Student: How does an antibody grip a site made mostly of loops, where acidic and basic side chains mix with histidines and exposed backbone? My target is a bacterial DUF2171 domain-containing protein, and my binder is an antibody Fv.

Target sequence: MPDTSQIKEHMDVISSDKKTVGKVDHLEGADKIKLTKQSSPDGDHHHFIPVAWIDHVDQHVHLTKSGADITAHWEHEGRK

Starting design: VH: EVQLVQSGAEVKKPGASVKVSCKASGYTSDTYTMYWVRQAPGQGLEWIGEIYSALLVTNFNEKFKSRATLTVDTSTSTAYLELSSLRSEDTAVYYCARRHGDVYWGQGTLVTVSS VL: DIQMTQSPSSLSASVGDRVTITCKASQNIYNYLAWFQQKPGKAPKGLIRSGSKLQSGVPSRFSGSGSGTDFTLTISSLQPEDFATYYCQQYYLGTGTFGQGTKVEIK

Backbone model:
């Protein structure tokens, strides 16, 4: 069970293949990390990743999925 | 100021490949999407594909997926489009464009494919 | 695939006219829509991003509106330098389809 209590605004989010996916904006509800607009592919939209994808948290949030898997499946701003 | 400078015009025969470069300069984010667009004479803009710089993830217009390769060399701030198996209908001006908020365009590269 | 349909294909207008150009997406693209201006022999130039955000250096007579599937570019008072072809582009879900373009000609 990943410990989300250490997740803070501006932390880097790192893929399993060691690339920076984005920066934490905040935890959204109980189960999602909202990423900043500035760290998004277009610079204008938030993306959301499930806390279930967290491998571990140190100074960064490390995910179990590759960058390709993340961008294929992450939630876009404006979806239900 | 952000500038995108593309490589010069190319003349190719059918069946050959072409590689167009797009060098970025000025104040640039290391998080951006670089995409490639072509415009055949007298025609509109056609999206070829894109590469997301942070993760090196690519997406392509299905029409080009088997023939196009997109790469980025971060040490030189240069993106590349390679298009193989050229045909006369590939004759067009090829543009790079960089999105991170505002969008900036390269000047275009004319590729002419003729026998 | 997401198709983008612009209308009209062309229009004639006078300096000072209010011009509207529409773009319709084949599915919901939220506000992932940009507008571009292109003059003959030149690269396109960004005007509007995210449906309604004006790009840096673009005159305030340009505005974008709409979301979902229906989008509009408005030029509130057409100037001589605004005679050009205009394109919309969707960039939702890692694709980048353009509309077919709208040519704005001087009358």
């Amino acid at each position: 069970m990943p410990d989300t209590s250490q997740i803070k605004e501006h932390m880097d989010v790192i893929s399993s293949d060691k690339k920076t996916v984005g920066k934490v904006d905040h935890l959204e509800g109980a189960d999602k990390i909202k990423l900043t607009k500035q760290s998004s592919p277009d610079g204008d939209h938030h993306h959301f990743i499930p806390v279930a994808w967290i491998d571990h948290v140190d100074q960064h949030v490390h995910l179990t999925k590759s960058g390709a898997d993340i961008t294929a499946h992450w939630e876009h701003e404006g979806r239900k | 100021e952000v500038q995108l400078v593309q490589s010069g015009a190319e003349v190719k025969k059918p069946g050959a490949s072409v590689k167009v470069s797009c060098k970025a300069s000025g104040y640039t984010s290391d998080t951006y999407t670089m995409y490639w667009v072509r415009q055949a004479p007298g025609q509109g803009l056609e999206w070829i594909g894109e590469i997301y710089s942070a993760l090196l993830v690519t997406n392509f217009n299905e029409k080009f997926k088997s023939r196009a390769t997109l790469t980025v060399d971060t040490s030189t701030s240069t993106a590349y489009l390679e298009l193989s198996s050229l045909r006369s209908e590939d004759t067009a001006v090829y543009y790079c464009a960089r999105r991170h908020g505002d969008v900036y365009w390269g000047q275009g590269t004319l590729v002419t494919v003729s026998s | 695939d997401i198709q983008m349909t612009q209308s009209p294909s062309s229009l004639s207008a006078s300096v000072g006219d209010r011009v509207t150009i529409t773009c319709k997406a084949s599915q919901n693209i939220y506000n992932y829509l940009a507008w571009f201006q292109q003059k003959p022999g030149k690269a396109p130039k960004g005007l509007i991003r995210s449906g309604s955000k004006l790009q840096s250096g673009v005159p305030s007579r340009f505005s974008g509106s709409g979301s979902g599937t229906d989008f509009t570019l408005t030029i509130s008072s057409l100037q001589p330098e605004d005679f050009a072809t205009y394109y919309c582009q969707q960039y939702y879900l890692g694709t980048g389809t353009f509309g077919q373009g709208t040519k704005v000609e001087i009358k």

Tutor: Every structure and binding outcome here is computed, not measured. Numbering runs sequentially along each chain. Binder residues carry a heavy-chain or light-chain label, and unlabelled residues are the target's. The baseline is the best design so far.

Student: Light-chain Y32 rests against H45 and H76, and light-chain S50 hydrogen-bonds to D44. How does binding shift, if at all, with light-chain Y32F/S50D?

Tutor: Predicted binding shifts sharply downward. No reliable pose emerges, so contacts cannot explain it, though a carboxylate beside D44 could be repelled.

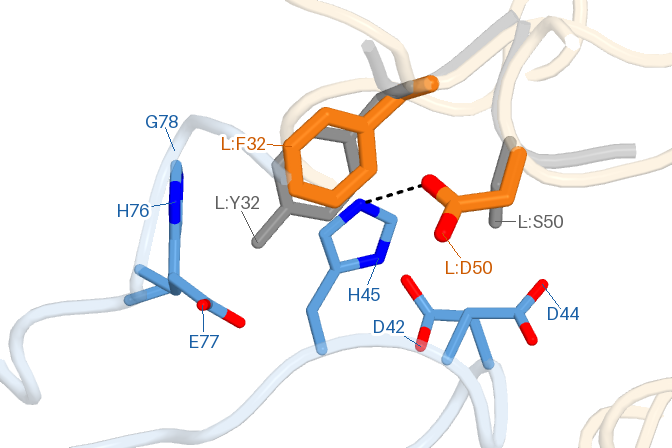
Light-chain Y32F/S50D near D44, H45 and H76, with old side chains gray, new ones orange and target residues blue. Dashes in these pictures mark polar contacts in a single prediction; a bond that most other predictions lack is treated as absent in the text.

Student: Light-chain N31 hydrogen-bonds to H45, as light-chain S50 does to D44. With light-chain N31Y/S50Y, would binding remain the same?

Tutor: No, it is predicted to fall steeply. The binder cannot be placed with confidence; perhaps two rings are too bulky here.

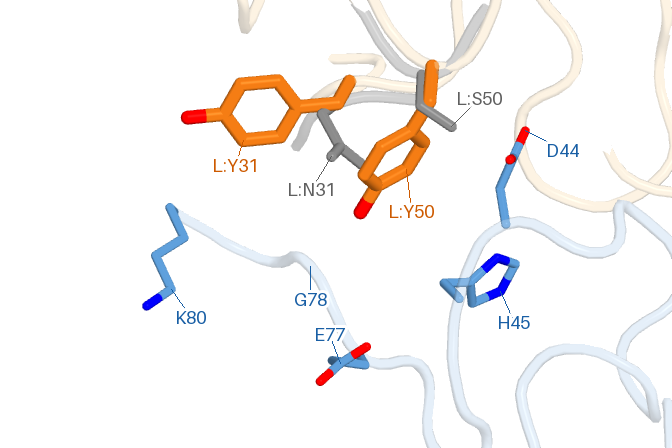
Light-chain N31Y/S50Y near D44, H45 and E77.

Student: Light-chain Y30 lies against G78 and R79, and light-chain L93 against H76. Does light-chain Y30S/L93E disrupt association?

Tutor: No, modelled association is about the same, and the baseline stays. The serine grazes E77 and the glutamate still meets H76, suggesting neither original side chain is essential.

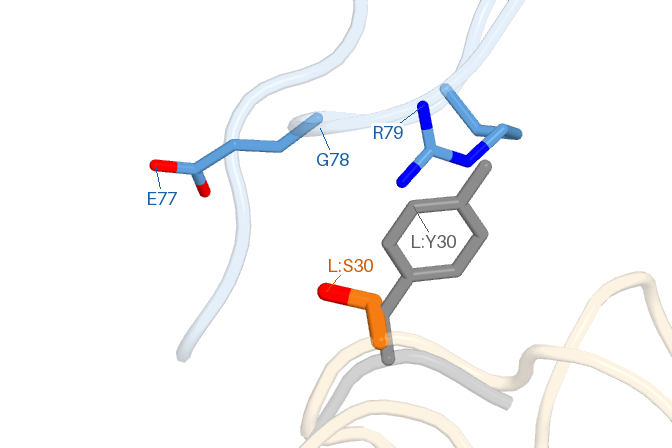
Light-chain Y30S near E77, G78 and R79.

Student: Heavy-chain G101 in CDR-H3 bonds backbone to backbone with D42, and light-chain N31 bonds to H45. Would heavy-chain G101R with light-chain N31S be a step backward?

Tutor: No, a predicted step forward, and both edits enter the baseline. Both hydrogen bonds persist, and the arginine adds contact with G43. Light-chain S50 switches its hydrogen bond from D44 to H45, while heavy-chain H100 loses one to Q38. Positive charge may suit this acidic loop, but neither edit is isolated.

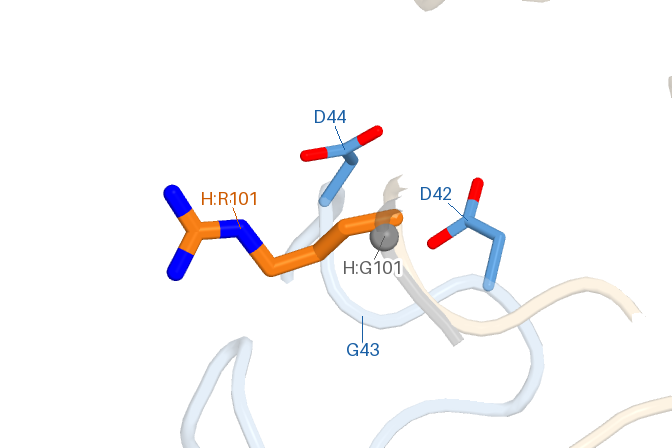
Heavy-chain G101R near D42, G43 and D44.

Student: Heavy-chain L55 in CDR-H2 nestles against K19, V21 and G67, and light-chain S31 bonds to H45. What is expected of heavy-chain L55Q with light-chain S31Y?

Tutor: Binding is likely much impaired. The glutamine bonds to the V21 backbone and touches T71, while the tyrosine finds no stable partner. Losing both the leucine's nonpolar fit and the serine's bond may be the cost.

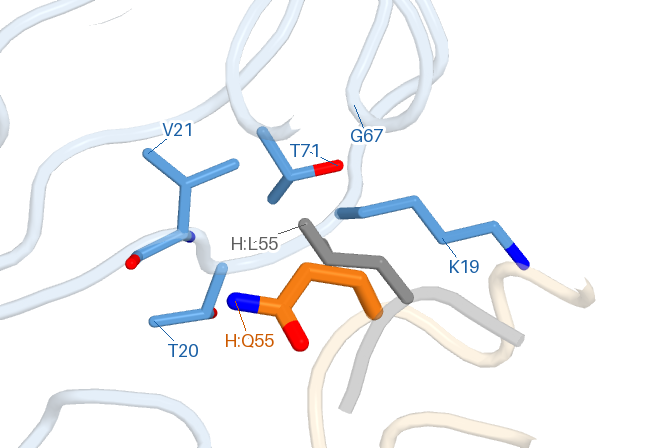
Heavy-chain L55Q near K19, V21, G67 and T71.

Student: Heavy-chain Y32 grazes P41, and light-chain R49, a framework residue, forms a salt bridge with D44. How does binding shift with heavy-chain Y32F and light-chain R49D?

Tutor: Far downward, by prediction. The phenylalanine has no lasting contact, and the aspartate sits near D44. Repulsion is a plausible cause, even though light-chain K53 takes over the salt bridge.

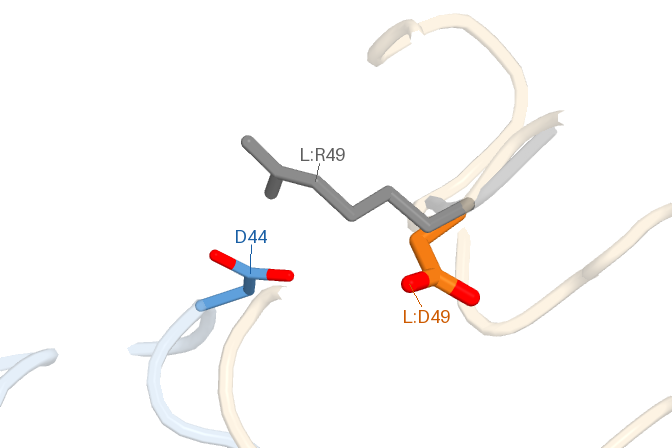
Light-chain R49D near D44.

Student: Heavy-chain L55 touches K19, V21 and G67, and heavy-chain R99 touches D42. Would binding remain the same with heavy-chain L55W/R99K?

Tutor: No, computed binding decreases greatly. The tryptophan meets K19, T20, V21 and T71, and the lysine keeps D42. Heavy-chain Y52 loses T71, hinting at crowding, but the contacts hardly explain so large a drop.

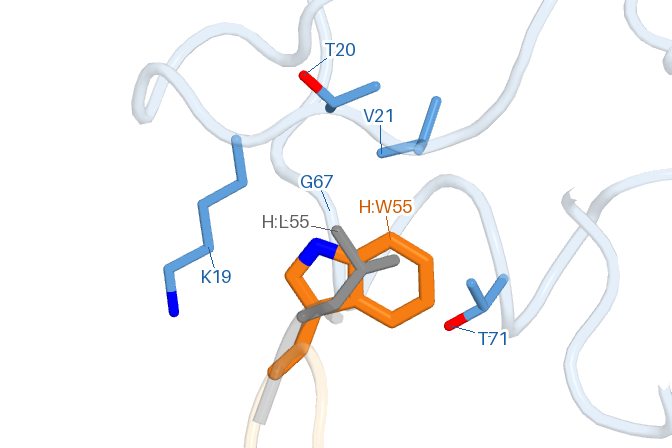
Heavy-chain L55W near K19, T20, V21 and T71.

Student: Light-chain Y30 still lies against G78 and R79, and light-chain L93 against H76. Does light-chain Y30S/L93S disrupt association?

Tutor: No, predicted association is promoted, and both edits join the baseline. Light-chain S30 bonds to the E77 backbone and touches G78, while light-chain S93 only brushes H76. Light-chain N28 now engages R79, and heavy-chain R101 reaches D44. Smaller side chains may let the loops settle closer. Since light-chain Y30S/L93E makes little difference, the gain may depend on the partner edit or the changed baseline.

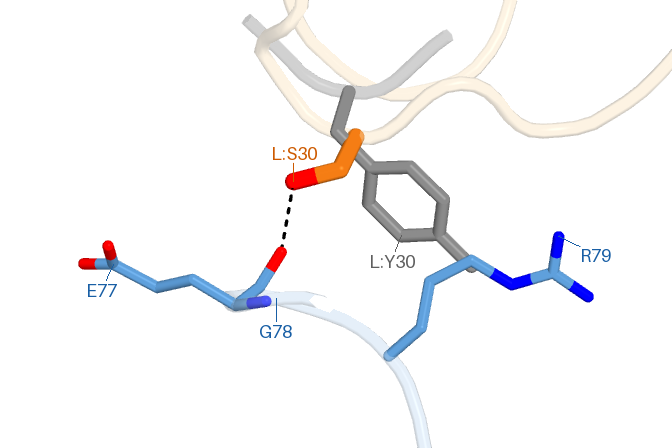
Light-chain Y30S beside E77, G78 and R79.

Student: Light-chain R49 pairs with D44, and light-chain Y92 in CDR-L3 lies against and hydrogen-bonds with H76 and R79. Would light-chain R49H/Y92S be a step backward?

Tutor: Yes, modelled binding worsens greatly. The histidine touches D44 without a salt bridge, and the serine keeps only a bond to R79. Lost charge and lost aromatic surface could both matter.

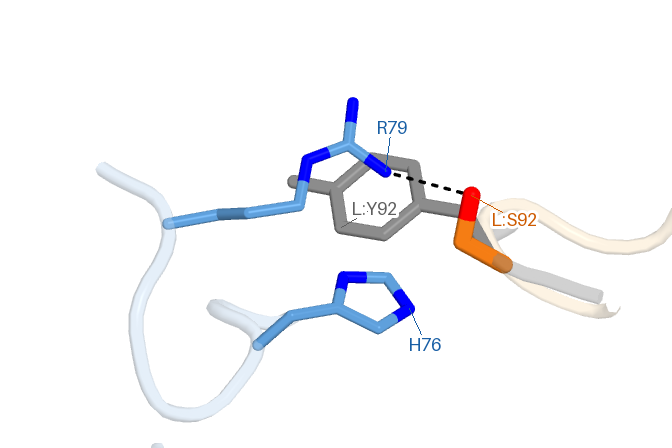
Light-chain Y92S near H76 and R79.

Student: Heavy-chain Y32 skims P41, and light-chain K53 sits near the similarly charged K37. What is expected of heavy-chain Y32L with light-chain K53N?

Tutor: Binding is likely comparable, so the baseline holds. Neither new residue makes a lasting contact, suggesting these positions are peripheral and the lysines repel little.

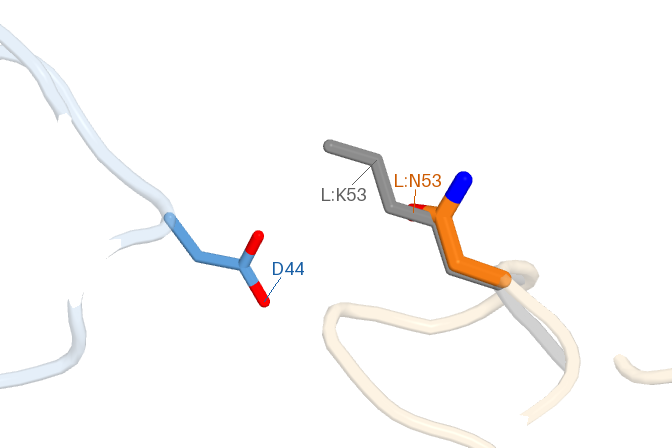
Light-chain K53N shown with D44.

Student: Heavy-chain Y52 bonds to the S39 backbone and touches P41 and T71, while heavy-chain H100 brushes Q38, D42 and G43. How does binding shift with heavy-chain Y52W/H100D?

Tutor: Predicted binding hardly shifts, and neither edit is kept. The tryptophan spreads over S39, S40, P41, T71 and W74, and the aspartate grazes D42 and G43. Broader contact may offset the lost hydrogen bond.

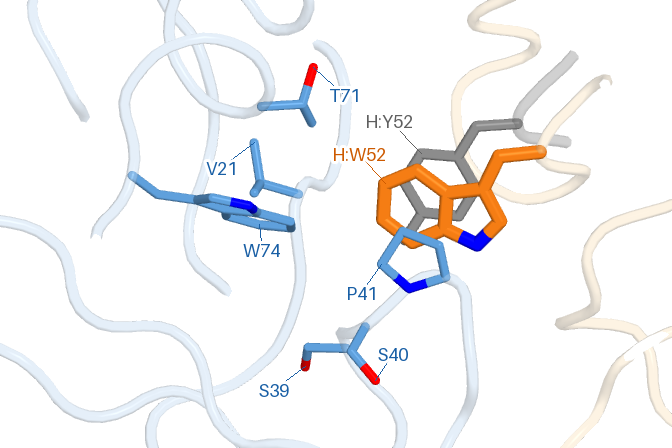
Heavy-chain Y52W near S39, P41, T71 and W74.

Student: Heavy-chain R101 bonds to the D42 backbone and touches G43 and D44, while light-chain N28 engages R79. Would binding remain the same with heavy-chain R101D and light-chain N28I?

Tutor: No, it is expected to decrease. The aspartate keeps the backbone bond but brings negative charge near D44, and the isoleucine only skims R79. Repulsion and a looser hold on R79 may share the blame.

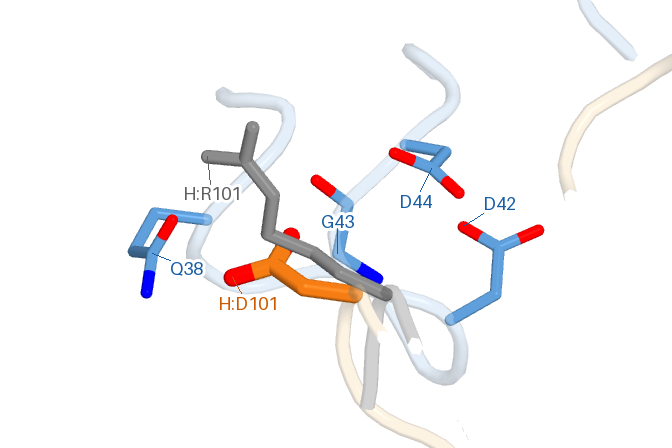
Heavy-chain R101D near D42, G43 and D44.

Student: Heavy-chain V57 rests on A68 in a target helix, and light-chain S31 bonds to H45. Does heavy-chain V57P with light-chain S31K disrupt association?

Tutor: Yes, modelled association is weakened. The proline meets G67 and A68, but heavy-chain L55 loses V21, and the lysine merely brushes H45. Proline may distort CDR-H2, or lysine may be too long to replace the serine's bond.

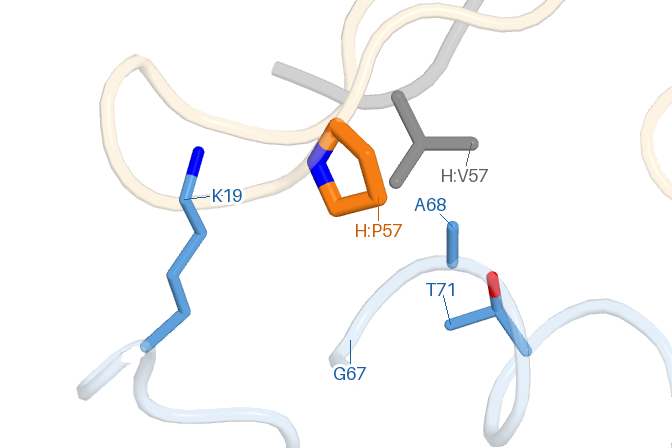
Heavy-chain V57P near G67 and A68.

Student: Light-chain Q27 has no stable contact. Light-chain Y32 lies against H45 and H76 and bonds to H47 and the E77 backbone. Would light-chain Q27E/Y32L be a step backward?

Tutor: Yes, a large one in predicted binding. The glutamate stays unengaged, and the leucine touches H45 and H76 but makes neither bond. Light-chain N28 and light-chain S30 lose their bonds too, suggesting the tyrosine anchors CDR-L1.

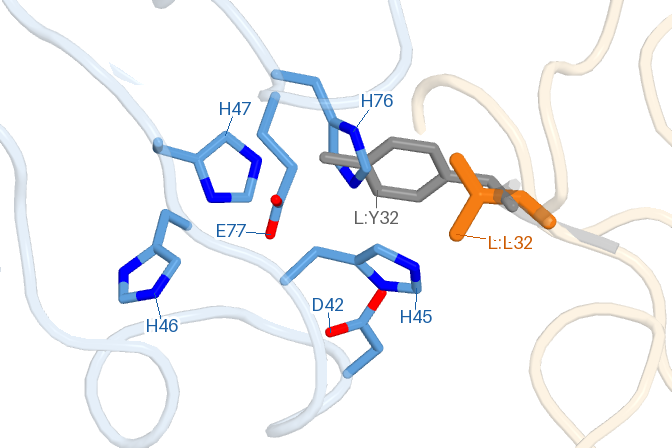
Light-chain Y32L near H45, H47, H76 and E77.

Student: Heavy-chain A54 grazes K19 and T20, and light-chain R49 pairs with D44. What is expected of heavy-chain A54Q with light-chain R49K?

Tutor: Binding is likely comparable, and the baseline stands. The glutamine brushes K19, T20 and S39, and the lysine only just reaches D44. Nearby positive charge may matter more than the exact salt bridge.

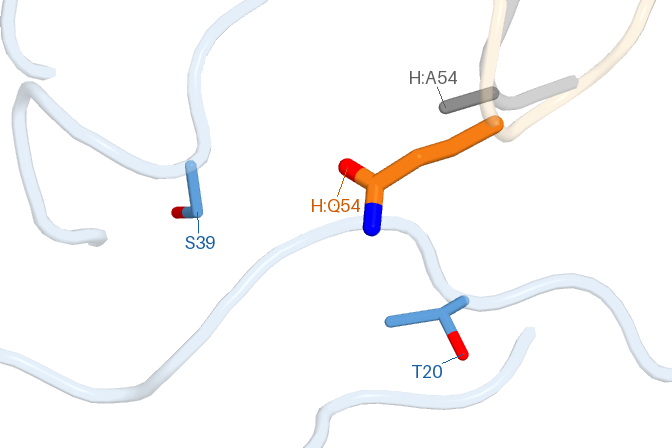
Heavy-chain A54Q near T20 and S39.

Student: Light-chain Y91 rests against D42, in the loop where light-chain R49 holds D44. How does binding shift with light-chain R49Y/Y91R?

Tutor: Computed binding shifts downward. The new tyrosine touches D44 but offers no charge, and the arginine finds no steady partner. Positive charge apparently needs suitable placement to help.

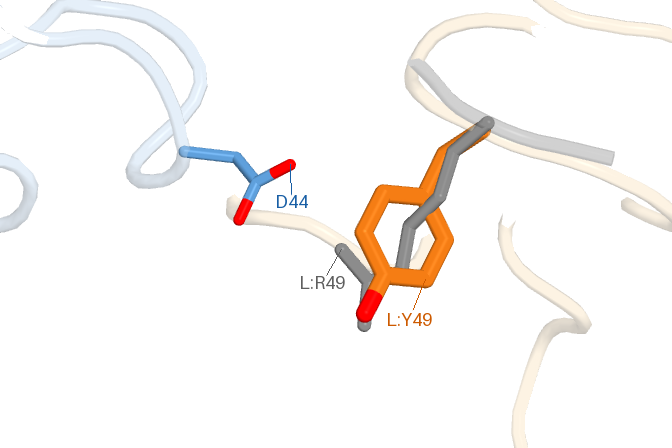
Light-chain R49Y near D44.

Student: Heavy-chain Y52 engages S39, P41 and T71, and light-chain Y91 touches D42. Would binding remain the same with heavy-chain Y52A and light-chain Y91K?

Tutor: No, it is predicted to decrease. Neither replacement holds a contact, and heavy-chain T33 loses its bond to the P41 backbone. Heavy-chain R99 gains a salt bridge with D44, seemingly too little to replace two rings.

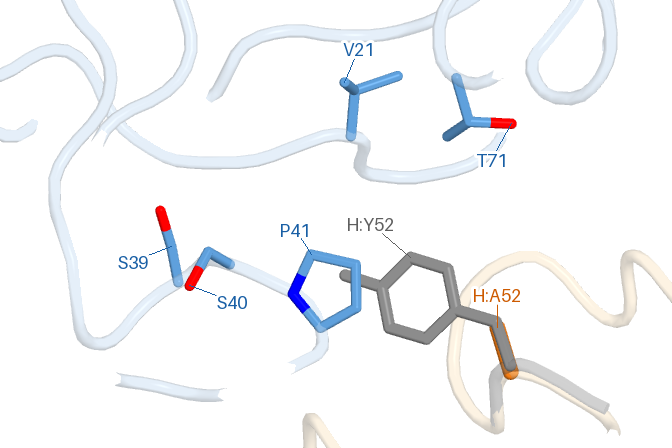
Heavy-chain Y52A near S39, P41 and T71.

Student: Which design is best overall?

Tutor: The one carrying heavy-chain G101R and light-chain Y30S/N31S/L93S. It is predicted to bind far better than the start, with a confidently modelled interface.

Final design: VH: EVQLVQSGAEVKKPGASVKVSCKASGYTSDTYTMYWVRQAPGQGLEWIGEIYSALLVTNFNEKFKSRATLTVDTSTSTAYLELSSLRSEDTAVYYCARRHRDVYWGQGTLVTVSS VL: DIQMTQSPSSLSASVGDRVTITCKASQNISSYLAWFQQKPGKAPKGLIRSGSKLQSGVPSRFSGSGSGTDFTLTISSLQPEDFATYYCQQYYSGTGTFGQGTKVEIK

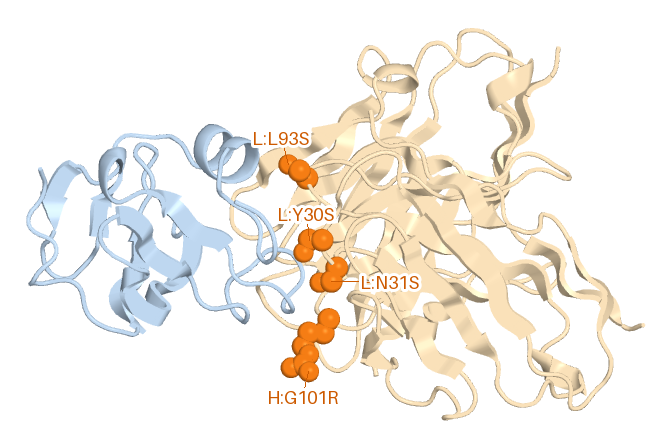
The whole final complex, with the target pale blue, the binder pale orange and side chains that differ from the start as orange spheres.

Student: So what does this target want from a binder?

Tutor: Because the edits come in pairs, each single-position preference is an inference. Around D42 and D44, the predictions favor arginine or lysine at light-chain 49 and arginine at heavy-chain 101, with heavy-chain R99 and light-chain Y91 against D42.

Around H45 and the stretch from H76 to R79, they favor tyrosines at light-chain 32 and 92, which supply both surface and hydrogen bonds, with small serines at light-chain 30, 31 and 93. They also favor an aromatic ring at heavy-chain 52 over P41 and leucine at heavy-chain 55 beside V21.

They disfavor acids at light-chain 49 and 50 or heavy-chain 101, all near D44. Designs also fare worse in the predictions when they put a long or bulky side chain at light-chain 31, replace heavy-chain L55 with glutamine or tryptophan, or strip the rings from heavy-chain 52 or light-chain 32, 91 and 92.